A binder for this site has to serve two kinds of chemistry at once. The surface, on the farnesoic acid O-methyl transferase domain-containing protein from Mytilus, mixes aromatic and proline rings, which favor nonpolar cover, with acids, polar side chains and backbone groups, which need hydrogen-bond partners once water is displaced. Here a 91-residue minibinder takes on that problem. All structures and outcomes are computed, with each edit's effect inferred from a predicted complex and nothing measured.

Target sequence: MTSLSCICIMLFKILLRINGLPLEFTITHPEDKLISTEGVSLSHVNFLQFDAKGYKDVTMSFHDAQFHIIIGGWGNTKSTLYIGELVYPPDDEYNGSLLSSSEYKQFWMSWNSFQVYVGLGNVRGNGVILYGEPQCPIKVIDATFGSNFGETLDYRVNQAG

Starting binder: MTQEDVQGLEVVASRVLKFPTADGSESYGFAVFRDEDGKYVANANRNVAKIDPETGRPEPEVVEDTFEVFDTAEEAIARIEELAAEAEAAQ

Predicted structure:
Amino acid sequence: MTSLSCICIMLFKILLRINGLPLEFTITHPEDKLISTEGVSLSHVNFLQFDAKGYKDVTMSFHDAQFHIIIGGWGNTKSTLYIGELVYPPDDEYNGSLLSSSEYKQFWMSWNSFQVYVGLGNVRGNGVILYGEPQCPIKVIDATFGSNFGETLDYRVNQAG
Amino acid sequence: MTQEDVQGLEVVASRVLKFPTADGSESYGFAVFRDEDGKYVANANRNVAKIDPETGRPEPEVVEDTFEVFDTAEEAIARIEELAAEAEAAQ
């Protein structure tokens, strides 16, 4: 009885998958999505790979550590990273048109206690476009995906590890 | 042990030091975490960011990331203070 119950619990956890990836969703500002509501936990990961499709203003905010990114801001001409409050000027910025309304563009992020990276593509470490150095060790448990200015964005969240 | 292993642990103490270099900067992050077993992890992280002269952008690289486990917070804190002093003295 109890050993069978333990087997069922283990199988249940395997079938549910601790991270519910990959997943797709669409955001129209002022909606946002706390990724944990889709069964994705960031508490034990340091890496996230995602794709976005839309005209401008991918926004992501990370919790409990406060850091934020905007990809394709300023009419899809500039991307920014904020360590701490989301207040201009950013800690780093990158000039370029990184989003498309007709096709998904690939991005990755990684973080540790002392560094935050954002890059292009789907290979961790390649094509770094934004970099930040937190003043205190960061703790990430969740992230909010969104947009600005009434924009609609399609997201695919592919990997976390 | 890696940064993934300390993700989400309680931070007991921390320090950050940043020094200029000829072609960019060198940053040190020091932290003490309390692990799930009640031990204390002293972490020392060193990052070198060289400015690419063509783009003006930093190209950071973590060049050292060490973890040492202690029975008490006081021991772990003393360890990161020792490492921070060594980093300052090397300047």

The binder approaches with its first helix, the following loop and four strands. Each candidate adds a pair of edits to the running best, initially the starting design, and the pair is carried forward only if the prediction improves.

Introducing p.Gln7Glu and p.Asn43Glu into the binder lowers its predicted affinity. In the first helix, Gln7 hydrogen-bonds to the backbone of target Val140, whereas Glu7 gives up that bond and rests against target His44. In the third strand, Glu43 trades a faint contact with target Phe114 for a hydrogen bond to target Ser113, and binder Ala31 settles against Phe114. These gains may not repay the lost backbone bond and the cost of bringing two charges into the interface.

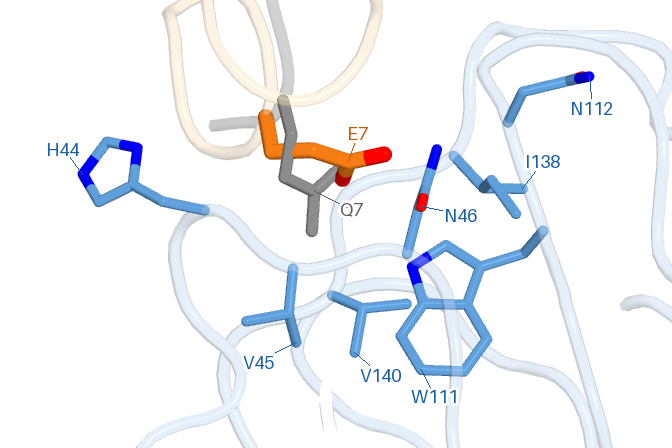
Binder p.Gln7Glu near target His44, Asn46 and Val140, with the old side chain gray, the new one orange and target residues blue. In every panel, a dashed line is a polar contact in that particular model; the text counts only contacts that most of the models share.

Computed for p.Arg15Val with p.Glu59Val: weaker binding. Position 15, in the first strand, has no steady target contact in either form. In the fourth strand, Val59 finds target Tyr117 and Val128, which Glu59 did not engage. Nearby, binder Arg57 leans against target Ile129 but loses its hydrogen bond to the backbone of target Glu93. That exchange may be unfavorable, though an indirect effect of Val15 cannot be excluded.

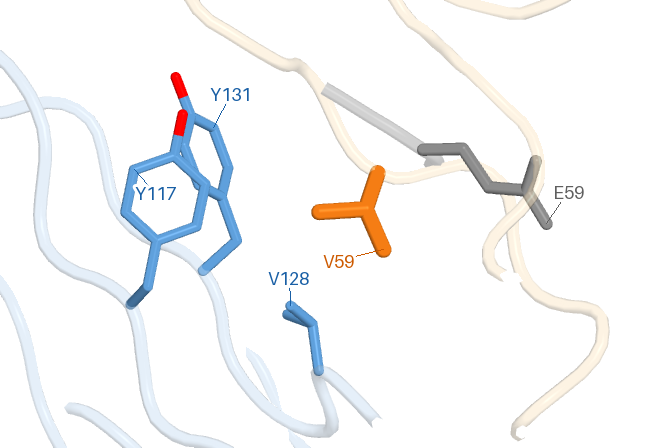
Binder p.Glu59Val with target Tyr117, Val128 and Tyr131.

The pair p.Phe30Tyr and p.Arg57Lys is worth a look, because it is predicted to impair binding. Lys57 keeps the arginine's salt bridge to target Asp92 and its hydrogen bonds to the backbone of target Glu93 and Ile129. Tyr30, in the second strand, only grazes target Phe114, as Phe30 did. Contacts at the edited positions do not explain the result, but elsewhere binder Phe33 comes away from target Pro137.

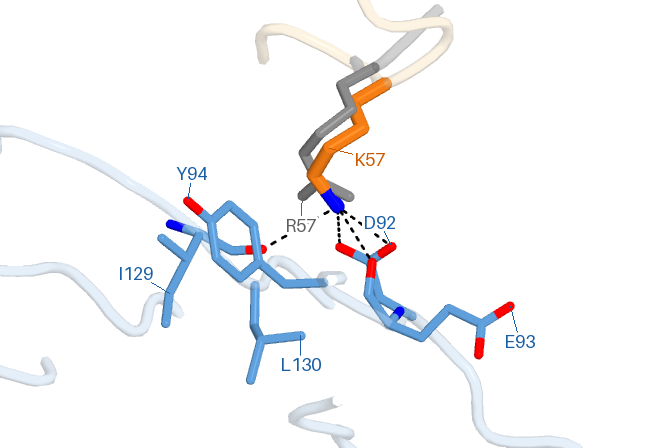
Binder p.Arg57Lys with target Asp92, Glu93 and Ile129.

The modeled complex suggests that p.Gln3Leu with p.Val11Ile, versus the running best, loosens binding greatly. Gln3, in the first helix, hydrogen-bonds to both the backbone and side chain of target Ser113. Leucine keeps the contact with target Asn112 but has no polar group for those bonds. In the loop, Ile11 only brushes target Pro137 and Ile138, where Val11 sat firmly against the proline. Binder Val16 and Phe33 also lose their contacts with target Gln135 and Pro137, respectively, and new packing by binder Arg57 apparently cannot compensate.

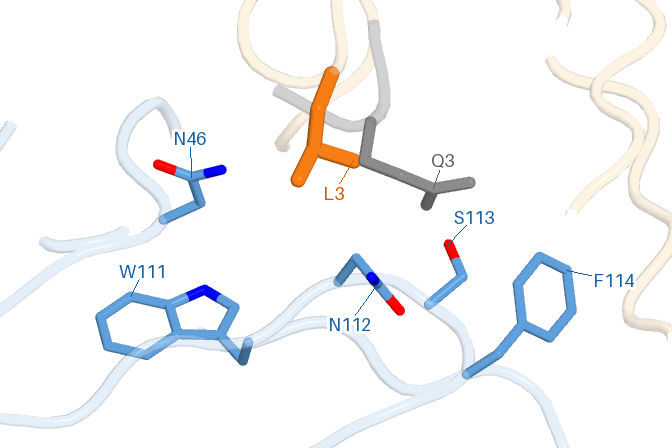
Binder p.Gln3Leu with target Asn112, Ser113 and Phe114.

For p.Glu4Ser with p.Pro58Glu, the prediction reads: a worse binder. Ser4, in the first helix, touches target Asn46 just as Glu4 did. In the fourth strand, however, a proline lightly touching target Tyr131 becomes a carboxylate close to target Glu133. Repulsion between the two acids is the likeliest explanation.

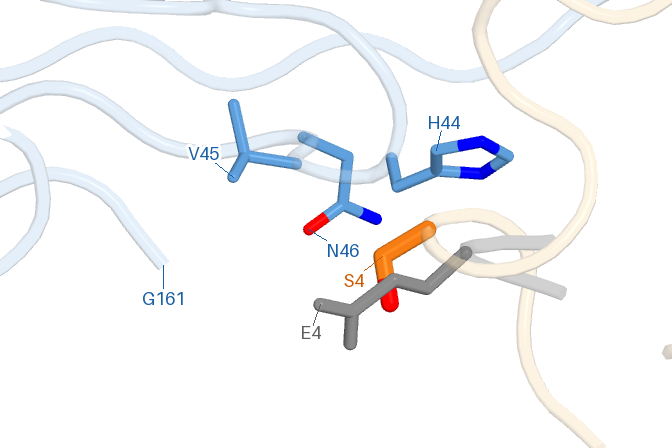
Binder p.Glu4Ser with target His44, Val45 and Asn46.

The predicted outcome of p.Ser14Gln with p.Phe33Ala is a large loss of binding. Ser14 in the first strand and Phe33 in the second both lie against target Pro137. The edits lengthen one side chain and strip the ring from the other, which could spoil the fit around the proline. The candidate cannot be placed reliably on the target, so its new contacts are unknown.

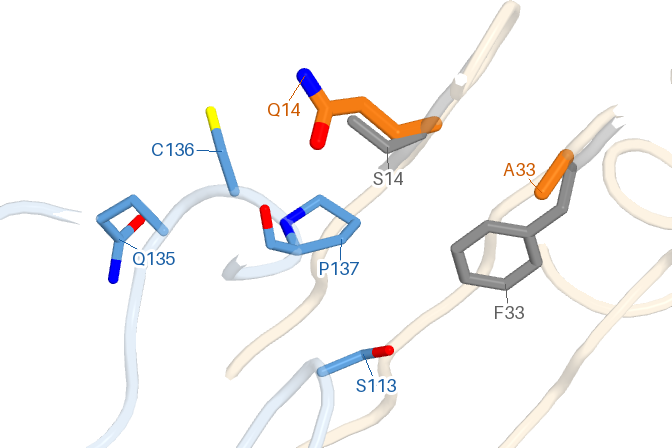
Binder p.Ser14Gln and p.Phe33Ala laid onto the earlier design's pose, with target Ser113, Gln135 and Pro137.

Introducing p.Phe30Leu and p.Phe33Trp lowers the binder's predicted affinity. Leu30 stays at the fringe of target Phe114. Trp33 keeps the contact with target Pro137 and extends to target Ser113, but binder Val11 leaves Pro137 and binder Pro60 leaves target Tyr117. The larger ring may gain its own contact by shifting the rest of the binder.

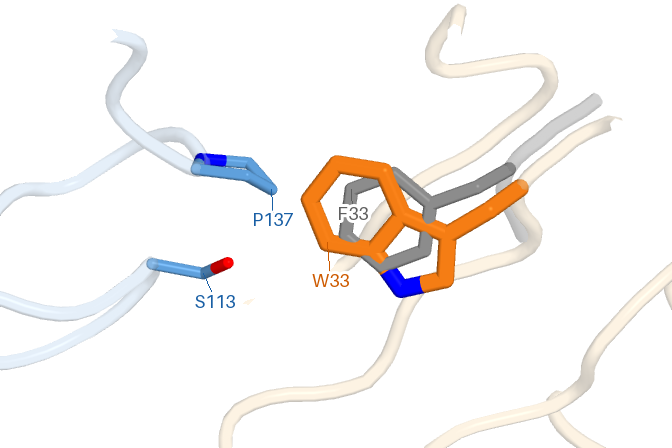
Binder p.Phe33Trp with target Ser113 and Pro137.

Computed for p.Gln3Ile with p.Phe30Leu: much weaker binding. Ile3 still touches target Asn112, but the hydrogen bonds to target Ser113 vanish, as does the bond from binder Gln7 to the backbone of target Val140. Leu30 again makes only slight contact with target Phe114. Since this edit also appears in the previous, milder loss, and leucine at position 3 accompanies a similarly large one, the missing glutamine amide is the main suspect.

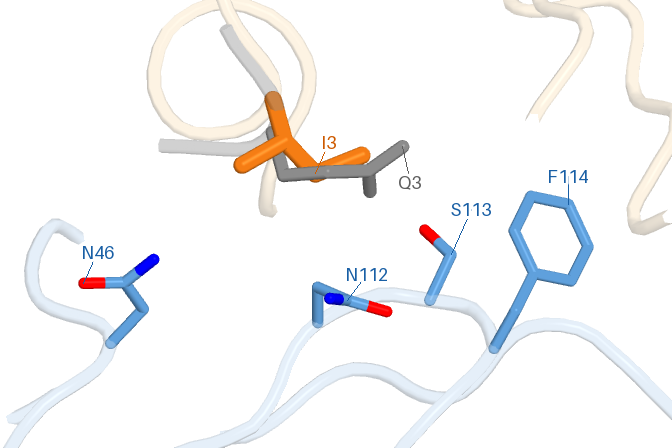
Binder p.Gln3Ile with target Asn46, Asn112 and Ser113.

The combination of p.Gln7Glu and p.Phe33Tyr merits a look, because it is expected to impair binding severely. No dependable arrangement of the complex emerges. A glutamate cannot donate the hydrogen bond that Gln7 could offer the backbone of target Val140, and tyrosine adds a hydroxyl to the ring beside target Pro137. The earlier Glu7 candidate fares less badly, which hints at a cost from Tyr33, although that comparison also differs at position 43.

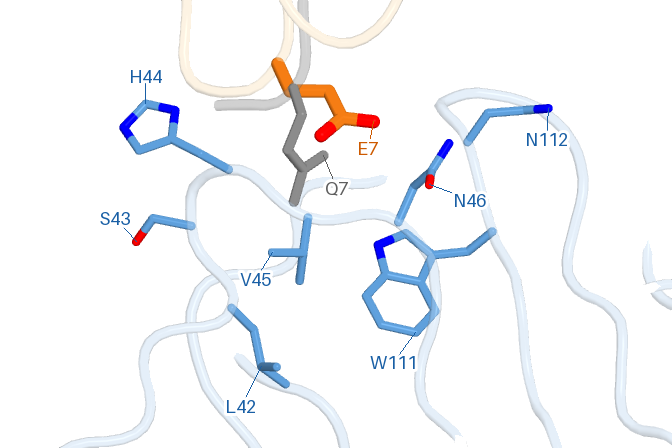
Binder p.Gln7Glu with target Ser43, His44, Val45 and Asn46.

The modeled complex suggests that p.Gln3Arg with p.Arg57Gln loosens binding sharply, and the binder's placement becomes uncertain. Arg3 puts a long, charged side chain where an amide bonded to target Ser113. Gln57 removes the charge needed for the salt bridge to target Asp92. Two polar anchors change together, so either edit could be responsible.

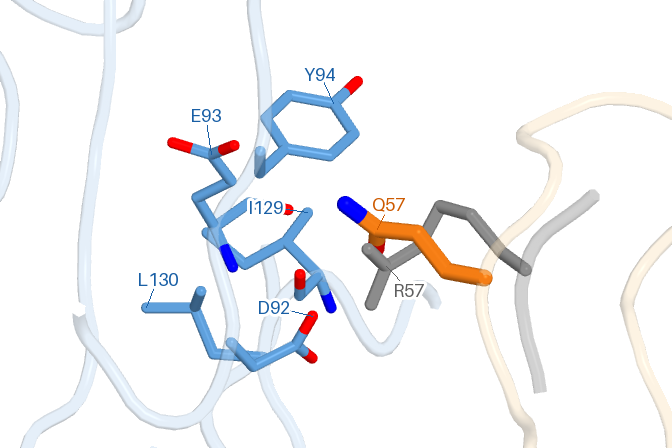
Binder p.Arg57Gln laid onto the earlier design's pose, with target Asp92, Glu93 and Ile129.

For p.Ala31Ser with p.Phe33Leu, the prediction reads: a far worse binder. Both positions lie in the second strand, where Ala31 skims target Phe114 and Pro137 and Phe33 rests against the proline. A hydroxyl beside those nonpolar rings and the loss of a flat aromatic face could each hurt, but there is no trustworthy bound structure to check.

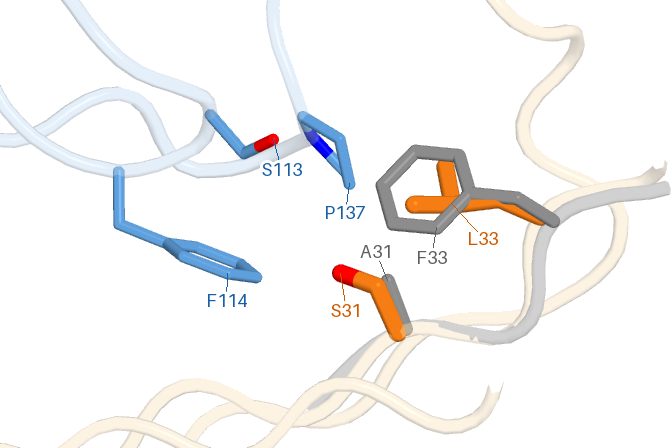
Binder p.Ala31Ser and p.Phe33Leu laid onto the earlier design's pose, with target Ser113, Phe114 and Pro137.

The computed outcome of p.Phe33Tyr with p.Asn45Arg is a large loss of binding, again without a well-defined complex. Asn45, in the third strand, fits against target Phe114 and hydrogen-bonds to target Gln115, a role for which arginine may be too long. However, Tyr33 beside target Pro137 has already appeared in one large loss, so the arginine cannot be singled out.

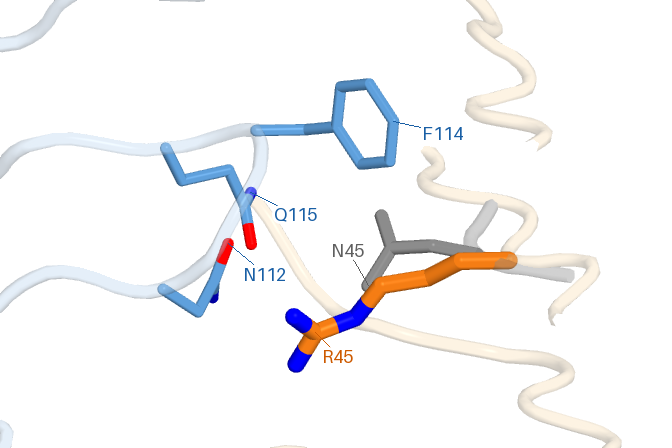
Binder p.Asn45Arg with target Asn112, Phe114 and Gln115.

Introducing p.Val6Ala and p.Val11Ile lowers predicted affinity. Ala6, in the first helix, loses the valine's light touch on target Ser113. Ile11 stays against target Pro137 this time, but binder Phe33 loses its contact there. That happens in both Ile11 candidates, suggesting that the extra carbon may disturb the fit around the proline.

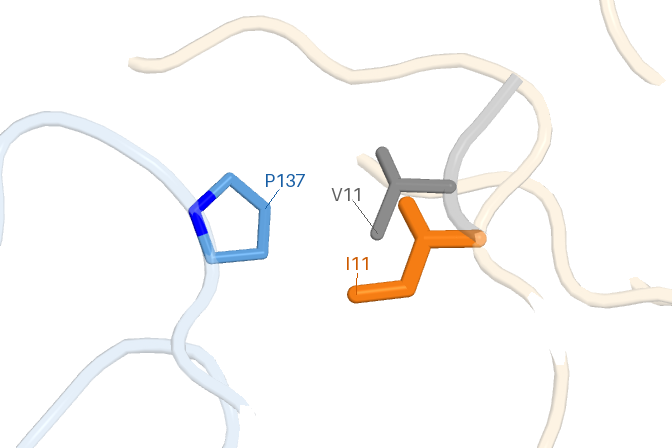
Binder p.Val11Ile with target Pro137.

Computed for p.Gly8Asn with p.Ala49Val: tighter binding. Gly8, in the loop after the first helix, is only marginally in contact with target Lys139. Asn8 lies against target Ser43 and hydrogen-bonds to its backbone and to target His44, while binder Gln7 gains a bond to the backbone of target Val45. In the third strand, Val49 reaches target Tyr131, which Ala49 did not engage. An amide facing polar groups and a nonpolar branch facing a ring are both plausible contributors, and this candidate becomes the running best.

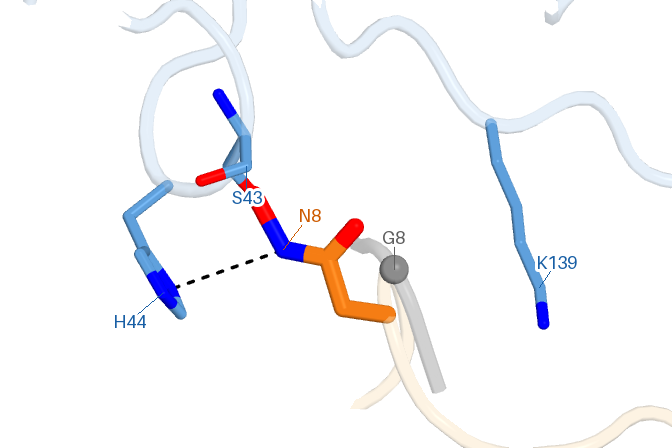
Binder p.Gly8Asn with target Ser43, His44 and Lys139.

The pair p.Gln7Asn and p.Asn47Val is worth a look, because it is predicted to improve binding. Asn7 keeps an amide on a shorter arm and bonds to the backbone of target Ser43 instead of Val45, while binder Glu4 regains contact with target Asn46. In the third strand, Val47 gives up the asparagine's hydrogen bonds to target Tyr131 and Glu133, and only lightly touches these residues and target Gln115. The contacts do not readily explain the gain, although valine's preference for strands may help. Both edits join the running best.

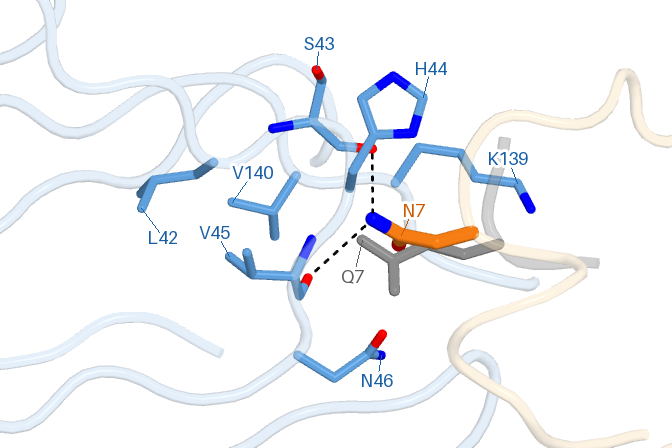
Binder p.Gln7Asn with target Ser43, Val45, Asn46 and Val140.

The modeled complex suggests that p.Phe33Val with p.Val47Leu, versus the running best, loosens binding greatly, leaving no convincing bound arrangement. Leu47 may be too bulky for the space by target Gln115, Tyr131 and Glu133. Phe33 by now only skims target Ser113, yet every candidate that replaces it has fared worse. It may help shape the binder itself, though it is never edited alone.

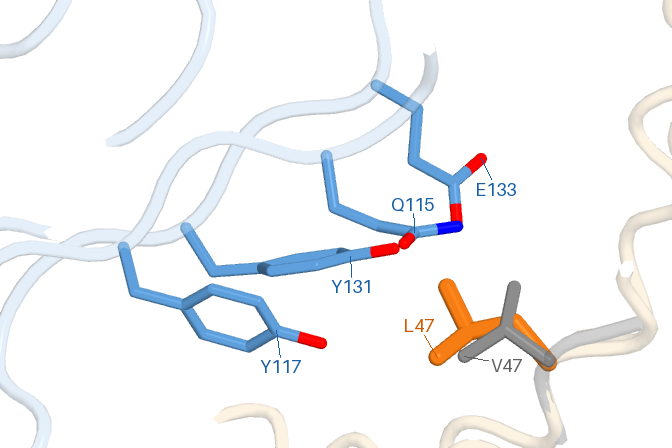
Binder p.Val47Leu with target Gln115, Tyr131 and Glu133.

For p.Ser27Thr with p.Asn43Gln, the prediction reads: a better binder. Thr27, in the second strand, keeps the hydrogen bond to target Glu133 and adds packing against it. Gln43 hydrogen-bonds to target Ser113 and lies against target Phe114, which the shorter asparagine hardly reached. It makes the bond seen earlier with Glu43, but without a charge. Binder Gln3 and Ala31 close in on Ser113 and Phe114, respectively. Binder Asn7 switches from target Ser43 to Asn46, which binder Glu4 leaves. This candidate becomes the running best.

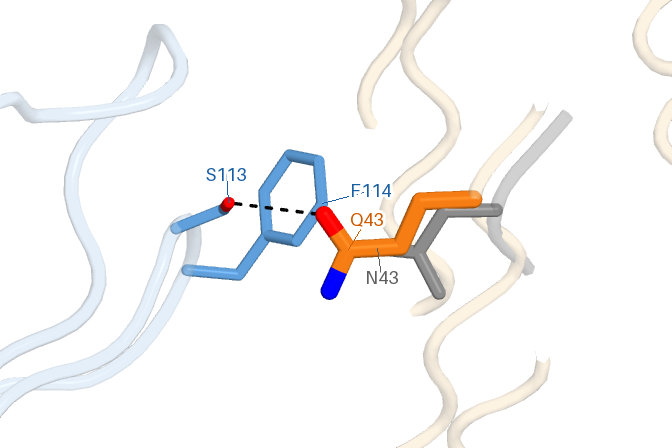
Binder p.Asn43Gln with target Ser113 and Phe114.

The predicted outcome of p.Asn8Gly with p.Thr27Ser is no real change in binding. Both edits restore starting residues. Gly8 loses the hydrogen bonds to target Ser43, and Ser27 keeps its bond to target Glu133 without the added packing. Unless the two effects cancel, Asn8 and Thr27 contribute little here, which points to their partners, Val49 and Gln43, as likelier sources of those earlier gains. The running best stands.

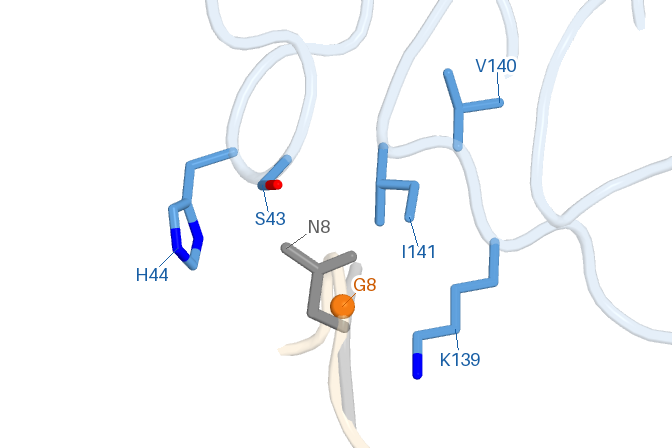
Binder p.Asn8Gly with target Ser43, His44 and Lys139.

The best design overall carries p.Gln7Asn, p.Gly8Asn, p.Ser27Thr, p.Asn43Gln, p.Asn47Val and p.Ala49Val. It is predicted to bind far better than the starting design, through a confidently modeled interface.

Final binder: MTQEDVNNLEVVASRVLKFPTADGSETYGFAVFRDEDGKYVAQANRVVVKIDPETGRPEPEVVEDTFEVFDTAEEAIARIEELAAEAEAAQ

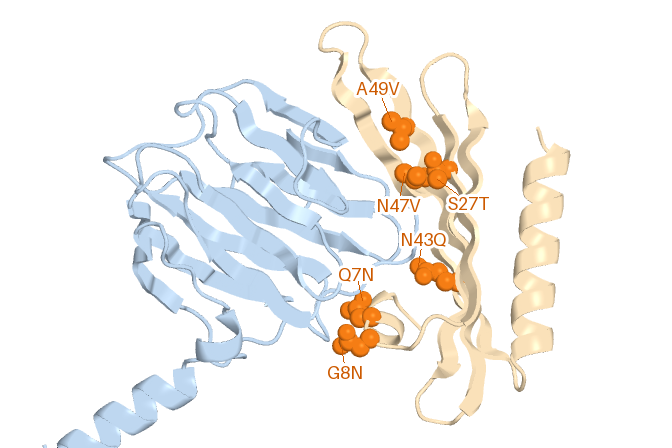
The whole final complex, with the target pale blue, the binder pale orange and side chains that differ from the start as orange spheres.

For this target, the predictions favor neutral amides along the polar loops and adjoining strands. Binder Gln3 and Gln43 bond to target Ser113, Asn45 to target Gln115, and Asn7 to target Val45 and Asn46. The target's acids take complementary partners: binder Arg57 pairs with Asp92 and bonds to the neighboring backbone, while binder Lys18 and a hydroxyl at position 27 meet Glu133.

The target's rings appear to want compact, closely fitted cover. Binder Val11, Ser14 and Ala31 surround Pro137; Val16, Ala31, Gln43 and Asn45 meet Phe114; and Val49, Pro58 and Pro60 meet Tyr131, with Pro60 also on Tyr117. Valine is favored at binder position 47, beside target Gln115, while position 8 appears to accept glycine or asparagine.

With the caution that every edit is tested in a pair, the predictions argue against replacing binder Gln3, Phe33 or Arg57, against acids at binder positions 7 and 58, and against added bulk at positions 11, 14, 45 and 47. They favor extending modest side chains toward target Phe114 and Tyr131 while keeping the hydrogen bonds to Ser113 and the salt bridges intact.